Client: This site on a bacterial DUF3892 domain-containing protein mixes aromatic rings with acidic and basic side chains. How can an antibody Fv cover the rings while giving the charges suitable partners?

The target: MAIRITCISKDNGYHENPNLAITHLGWINEETKESGKSTRLEIYFWIKNKNGYAYVTDVYGNRVKVITAETAHGTQYLKTEADNTVRNNLLSLPECK

The starting Fv: VH: EVQLVQSGAEVKKPGESLKISCKGSGYTFTNLSIGWVRQMPGKGLEWMGMILTALDYEYYSEKFKVQVTISADKSISTAYLQWSSLKASDTAMYYCARRSDSRSDAFAYWGQGTLVTVSS VL: DIVMTQTPLSLSVTPGQPASISCRSSQSLSEYGASSGLHWYLQKPGQSPQLLIYEASHRASGVPDRFSGSGSGTDFTLKISRVEAEDVGVYYCMQTLDEAYTFGQGTKVEIK

Backbone model:
Amino acid sequence: MAIRITCISKDNGYHENPNLAITHLGWINEETKESGKSTRLEIYFWIKNKNGYAYVTDVYGNRVKVITAETAHGTQYLKTEADNTVRNNLLSLPECK
Amino acid sequence: EVQLVQSGAEVKKPGESLKISCKGSGYTFTNLSIGWVRQMPGKGLEWMGMILTALDYEYYSEKFKVQVTISADKSISTAYLQWSSLKASDTAMYYCARRSDSRSDAFAYWGQGTLVTVSS
Amino acid sequence: DIVMTQTPLSLSVTPGQPASISCRSSQSLSEYGASSGLHWYLQKPGQSPQLLIYEASHRASGVPDRFSGSGSGTDFTLKISRVEAEDVGVYYCMQTLDEAYTFGQGTKVEIK
Repeated sequence: MAIRITCISKDNGYHENPNLAITHLGWINEETKESGKSTRLEIYFWIKNKNGYAYVTDVYGNRVKVITAETAHGTQYLKTEADNTVRNNLLSLPECK
Repeated sequence: EVQLVQSGAEVKKPGESLKISCKGSGYTFTNLSIGWVRQMPGKGLEWMGMILTALDYEYYSEKFKVQVTISADKSISTAYLQWSSLKASDTAMYYCARRSDSRSDAFAYWGQGTLVTVSS
Repeated sequence: DIVMTQTPLSLSVTPGQPASISCRSSQSLSEYGASSGLHWYLQKPGQSPQLLIYEASHRASGVPDRFSGSGSGTDFTLKISRVEAEDVGVYYCMQTLDEAYTFGQGTKVEIK
């Protein structure tokens, strides 16, 4: 099962790691057209424990994989499978309505 | 409007199985998680677990992880809580609740509760 | 699990007087000034719980403005500015910071 992340919700706090501002992610399964909104930790553990596949779409229509990560302090978060850029396709998604 | 309607009260004996239900309406069932909350007689609320219905992902309070199974049937917009072998200590009121559709994770909508009585 | 501790566990209030309920968490529910994962519920006698306050301070739809919530970090307070007979019941705080949601023990509010 694959889901496309379509939007994010952010908190109002200050975060040195901007990925930590993401509280919720909206998503769609393009095969079934089912959609939902889930917490960062729900998606994190769905990927990690159930081998869930989540992605965003770049401007060319290519899938960019969403992966799990942890800060040095153990805080669990999500990011795109990054090359060496500091830009993050998750953070550029629109706010969930 | 959003409603969560639970199955009726149950009177069971120790060792019997049981599956109680929570039917959601007034929203797209797969969009939002359903949680289960136990209230033993005269006691407070205890969160048991959640299910992300569209992702087939359920997670549990450590206390309940091996005691119950949470599931859903998306085709009839229904979540379930089930026991393979009831104990007298499972006597309680059981609520289902839906998470808010805002940025909040609060339980904004609650079912009416299902009273489960387990006695010899 | 994050332990939520409510005080007092029981309150007896004269109608029209204020009431205050404290909830303390074993670890911070606020990160860098962000909204807390702390919510308040009322369970009236014989009823399902109902949401009163979400994210520490926001009133849920239909909740009268005599109810207010405040606090951050580990210390949170629910206040009722003027207690009415319909406010009788048990009040619970709940945290949703992590995947192991926990409730406080409850505070029973009665009219004397």

Consultant: Every structure and binding outcome here is computed rather than measured. Numbering is sequential along each chain; antibody residues are marked heavy or light, and the rest are the target's. Initially, heavy L55 and heavy Y57 cover an aromatic patch, while heavy S33, Y59 and R99 offer polar partners to the target's E42.

Client: Would a candidate with heavy Y to N at position 57 outcompete the starting sequence?

Consultant: No, it is predicted to lose badly. Tyrosine lies against F45, W46 and K50. Asparagine keeps only W46 of these and hydrogen-bonds to the E42 backbone, while heavy Y59 loses its bond to E42. A new salt bridge from heavy E58 to K50 apparently cannot replace the ring's coverage.

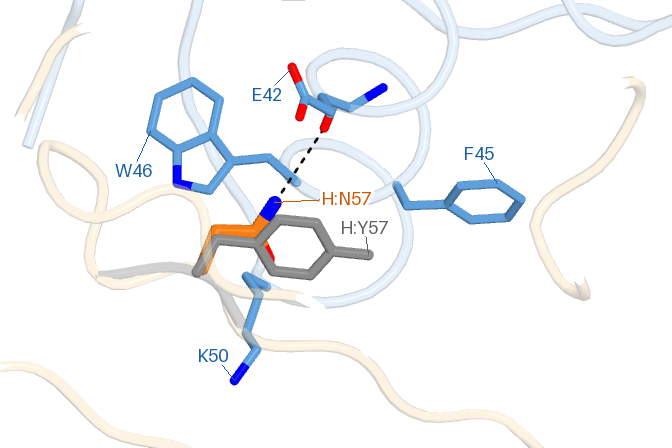
Heavy Y to N at position 57, with the old side chain gray, the new one orange, and target E42, F45, W46 and K50 blue. Only one of the repeated predictions is pictured each time, with dashes for its possible hydrogen bonds; the text goes by what most predictions agree on, which may be fewer bonds.

Client: Is heavy L to Y at position 52 worse for binding than the parent sequence?

Consultant: Yes, far worse in the prediction. Both residues rest against E42, but heavy S33 loses its hydrogen bond there, and light-chain contacts with Y14 and F45 disappear. The larger ring may disturb the fit.

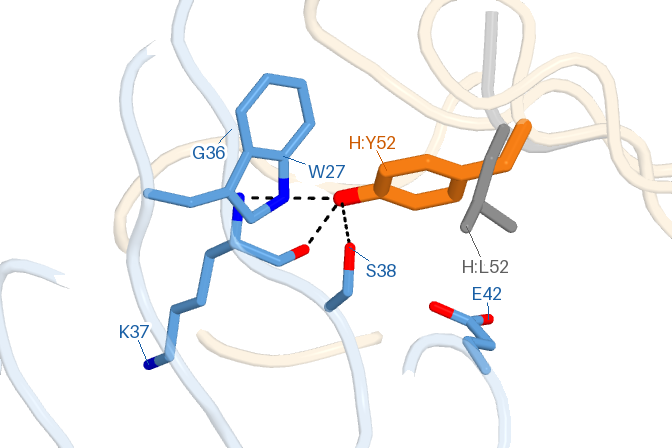
Heavy L to Y at position 52, with target W27, K37 and E42.

Client: Does heavy L to V at position 55 improve binding?

Consultant: No, predicted binding is much weaker. Leucine nestles against W27 and W46, whereas the valine candidate cannot be placed reliably. Shorter, beta-branched valine may fit those rings poorly.

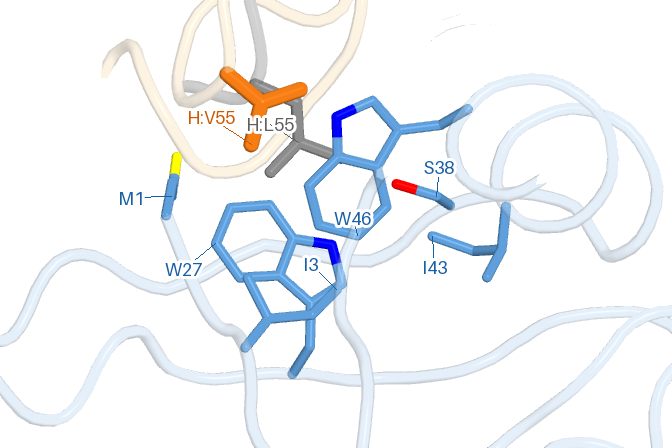
Heavy L to V at position 55, with target I3, W27 and W46.

Client: Does binding rise after heavy L to F at position 52, Y to P at 57 and R to Y at 99?

Consultant: No, it is expected to fall sharply. These replace two partners of E42, including its salt bridge, and the ring covering F45 and W46. No dependable arrangement emerges, and no single change can be blamed.

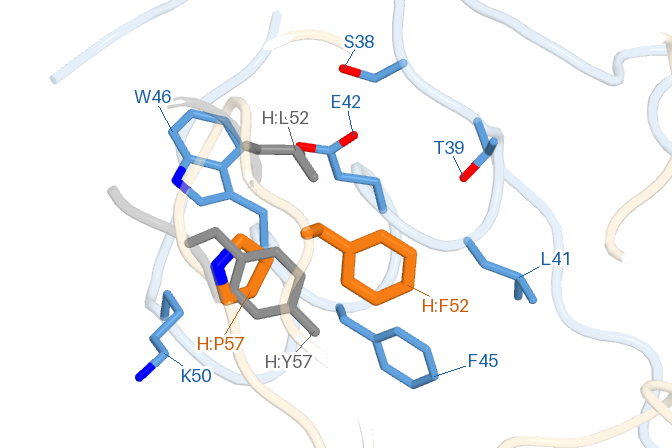
Heavy Y to P at position 57 and L to F at 52, with target E42, F45 and W46.

Client: Would light G to S at position 33 outcompete the parent sequence?

Consultant: Plausibly not; they are modelled as evenly matched. Glycine grazes G13, and serine grazes D11 and H15. Light Y32 loses its backbone bond to Y14 and light A34 its contact with D11, suggesting that this edge contributes little.

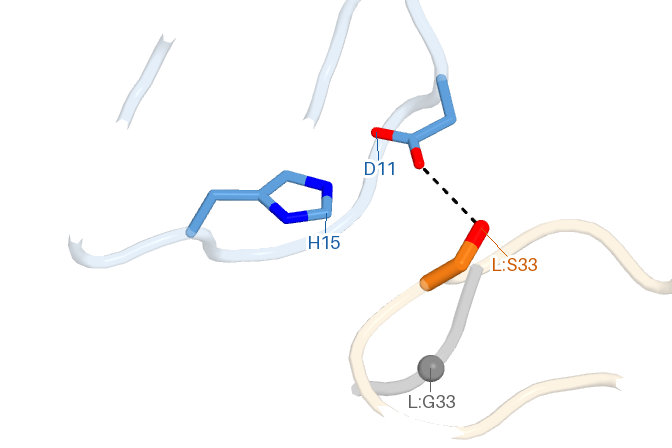
Light G to S at position 33, the old binder overlaid on the new pose, with target D11 and H15.

Client: Is a candidate with heavy Y to R at positions 57 and 59, plus heavy D to S at 101, a worse binder?

Consultant: Yes, it is predicted to be far worse, with no trustworthy placement. The tyrosines engage the aromatic patch and E42, while the aspartate only brushes K37. Losing the rings seems the likelier cause, though the changes are not separated.

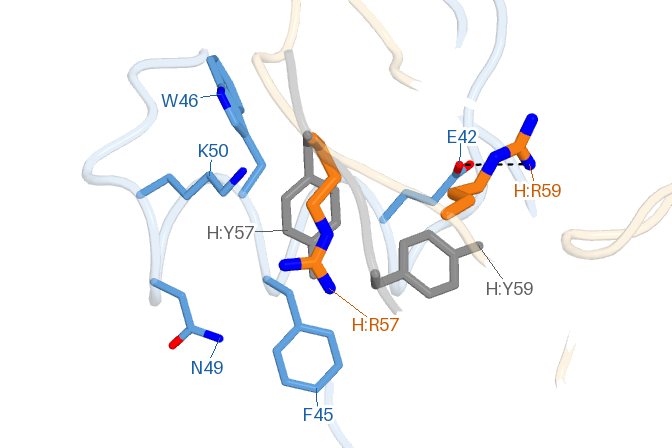
Heavy Y to R at positions 57 and 59, with target E42, F45, W46 and K50.

Client: Does heavy R to G at position 103 make it bind better?

Consultant: No, computed binding stays about the same. Arginine only skims S9, K10, N12, H24 and K37; glycine makes a backbone hydrogen bond to H24. The long positive side chain appears dispensable.

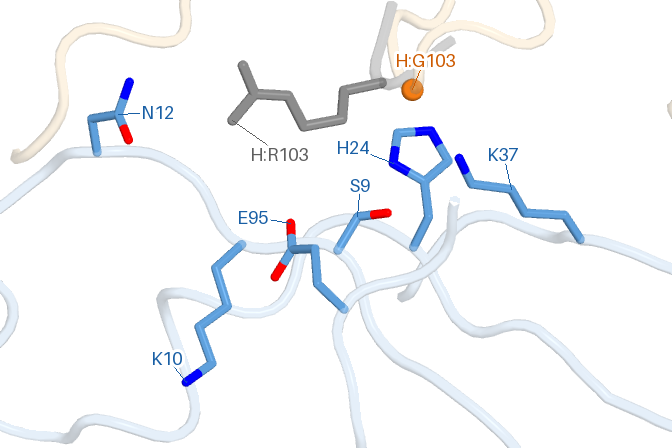
Heavy R to G at position 103, with target S9, H24 and K37.

Client: Tell me whether binding rises after heavy S to N at position 102.

Consultant: No, the prediction stays flat. Either polar side chain scarcely reaches K37, so the amide seems to add nothing useful.

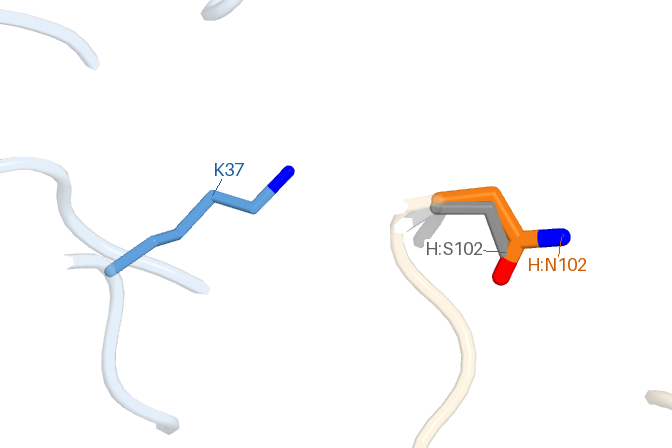
Heavy S to N at position 102, with target K37.

Client: Would heavy A to F at position 54, Y to L at 57 and R to H at 99 together beat the parent sequence?

Consultant: No, a large loss is predicted, without a reliable pose. In the parent sequence, alanine sits against W27, tyrosine covers F45 and W46, and arginine pairs with E42. Crowding, reduced coverage and lost charge could each contribute.

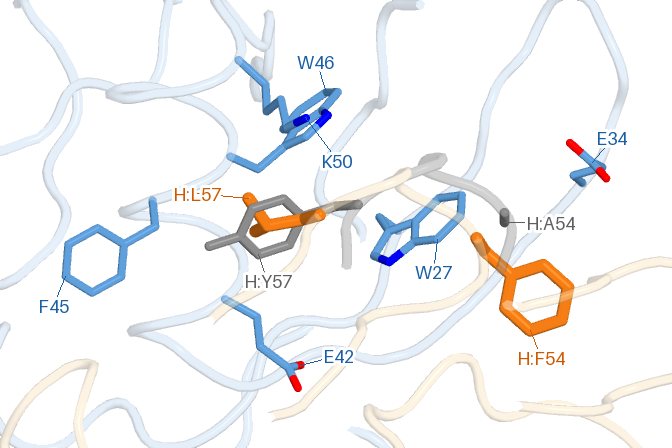
Heavy Y to L at position 57 and A to F at 54, with target W27, F45 and W46.

Client: Is binding worse with heavy L to I at position 55, heavy D to E at 101 and light Y to M at 32?

Consultant: Yes, it is modelled as worse. Isoleucine keeps W27 and W46 and adds M1, and glutamate, like aspartate, only brushes K37. Methionine gives up tyrosine's contacts with Y14 and H15. That loss or isoleucine's branching might matter, but the contacts do not settle it.

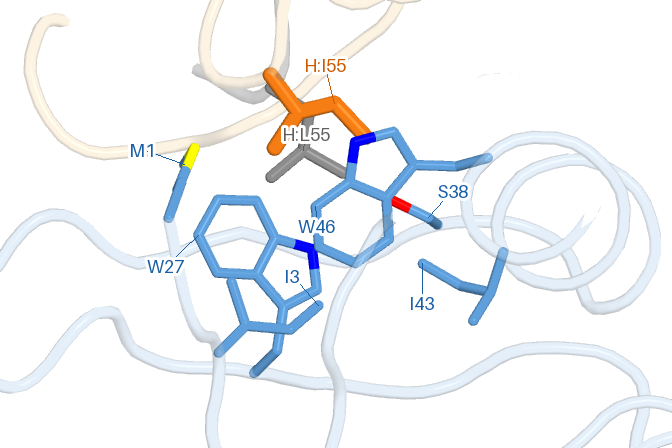
Heavy L to I at position 55, with target M1, W27 and W46.

Client: Does heavy R to D at position 103 improve binding?

Consultant: Yes, predicted binding goes up. In place of arginine's glancing contacts, aspartate hydrogen-bonds to S9, rests against H24 and forms a salt bridge with K37. Since glycine makes little difference here, the gain probably comes from adding the carboxylate. Although heavy S33 and light Y32 lose their hydrogen bonds, this becomes the parent sequence.

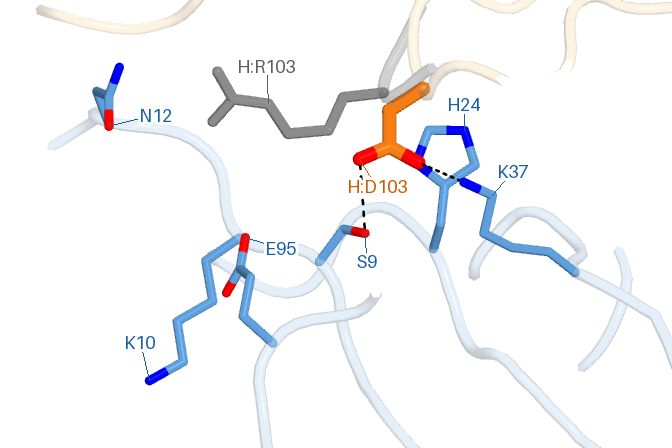
Heavy R to D at position 103, with target S9, H24 and K37.

Client: Does binding rise after heavy S to A at position 33?

Consultant: Yes, it is predicted to rise, and the change is kept. Serine now hardly reaches E42, and alanine has no steady contact. Heavy L55 gains I3, while heavy T30 leaves E34. Removing a poorly partnered hydroxyl may help, though the contacts give no clear explanation.

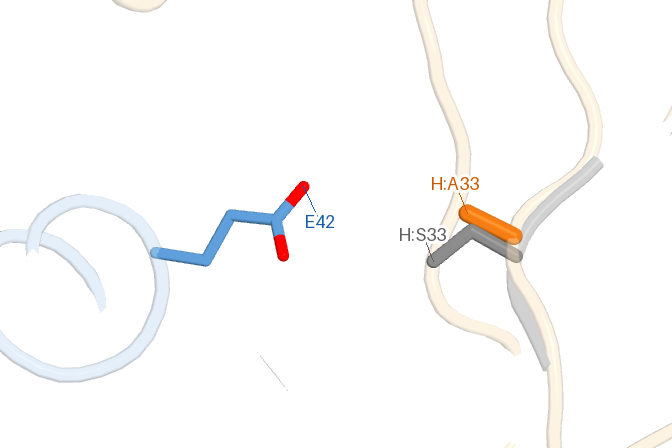
Heavy S to A at position 33, with target E42.

Client: Would heavy A to G at position 54, light G to Y at 37 and light E to D at 99 outcompete that parent sequence?

Consultant: Yes, the prediction is that they would, and all three carry forward. Glycine loosens alanine's contact with W27 and E34, tyrosine newly grazes T23, and aspartate eases away from F45. Elsewhere, heavy T30 settles against E34 and heavy D105 against H24. The interface may reseat, but no one change earns the credit.

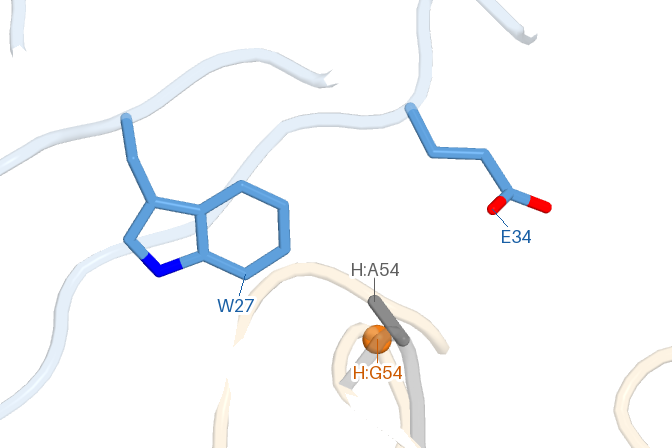
Heavy A to G at position 54, with target W27 and E34.

Client: Is heavy Y to P at position 59 worse than the new parent sequence?

Consultant: Yes, weaker binding is expected. Tyrosine both lies against E42 and hydrogen-bonds to it; proline does neither and may strain the backbone. Heavy D103 and heavy D105 also lose their packing with H24, and new contacts elsewhere apparently do not compensate.

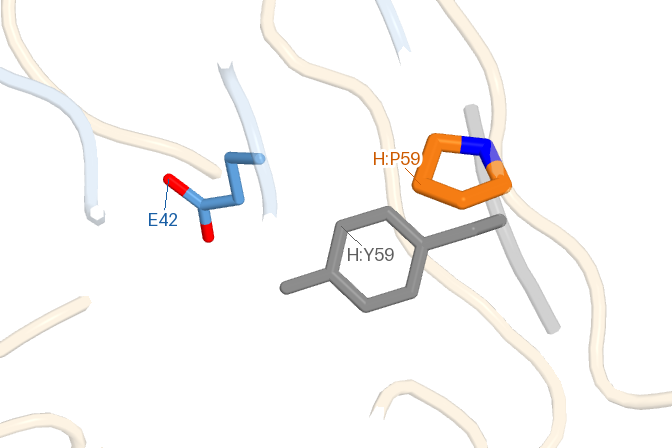
Heavy Y to P at position 59, with target E42.

Client: Does light S to N at position 35 make it bind better?

Consultant: No, modelled binding is about the same. Serine has no steady partner, and asparagine only just reaches D11.

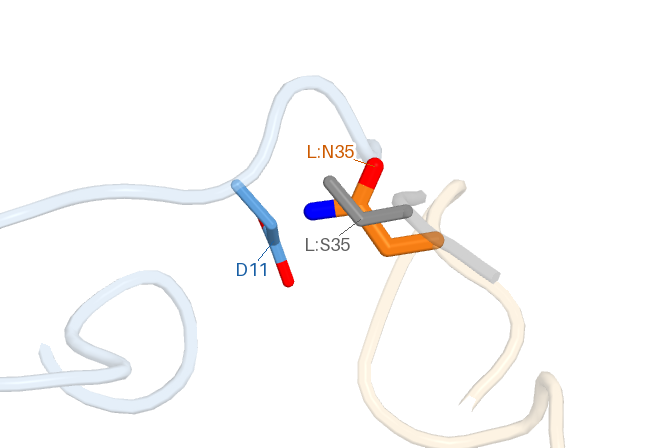
Light S to N at position 35, with target D11.

Client: Tell me whether binding rises after heavy N to S at position 31, heavy S to D at 100 and light S to N at 35.

Consultant: No, it is predicted to stay flat. Heavy S31 loses asparagine's hydrogen bond to target S35 but keeps the backbone bond to K37, which may explain the tolerance. Heavy position 100 has no steady contact either way, and light N35 again grazes D11.

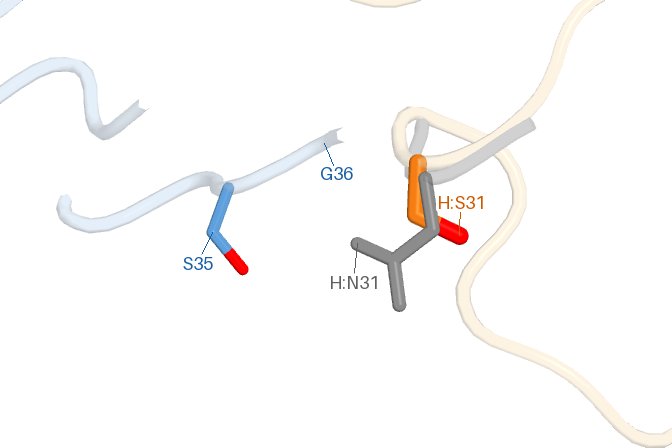
Heavy N to S at position 31, with target S35 and G36.

Client: Which candidate is best overall?

Consultant: The one combining heavy A33, G54 and D103 with light Y37 and D99. It is predicted to bind far better than the start, with a confidently modelled interface.

Its sequence: VH: EVQLVQSGAEVKKPGESLKISCKGSGYTFTNLAIGWVRQMPGKGLEWMGMILTGLDYEYYSEKFKVQVTISADKSISTAYLQWSSLKASDTAMYYCARRSDSDSDAFAYWGQGTLVTVSS VL: DIVMTQTPLSLSVTPGQPASISCRSSQSLSEYGASSYLHWYLQKPGQSPQLLIYEASHRASGVPDRFSGSGSGTDFTLKISRVEAEDVGVYYCMQTLDDAYTFGQGTKVEIK

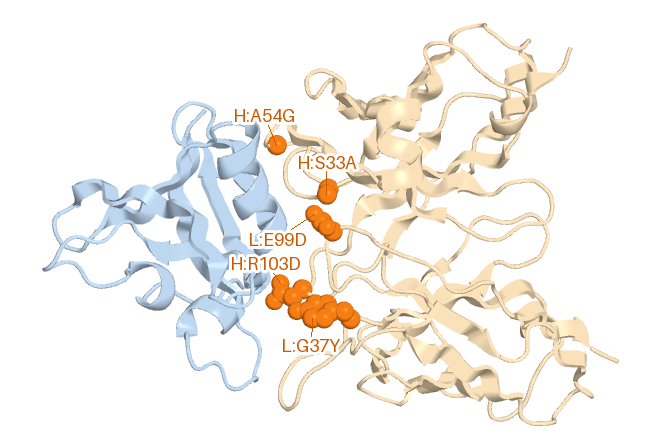
The final complex, with the target pale blue, the binder pale orange and side chains that differ from the start as orange spheres.

Client: What does this target want from a binder?

Consultant: The predictions favor leucine at heavy 55 against I3, W27 and W46, and a broad aromatic ring at heavy 57 across F45, W46 and K50. Around E42, they favor leucine at heavy 52, a hydrogen-bonding tyrosine at heavy 59 and probably a positive charge at heavy 99, though that position never changes alone. A short acid at heavy 103 suits S9, H24 and K37, and alanine is preferred to serine at heavy 33. Supporting contacts join the heavy N31 backbone to K37, heavy K74 to E34 and heavy D105 to H24.

They argue against shrinking heavy 55 or 57, putting a bulky ring at heavy 52, or placing proline at heavy 59. Small polar changes at the rim are expected to do little.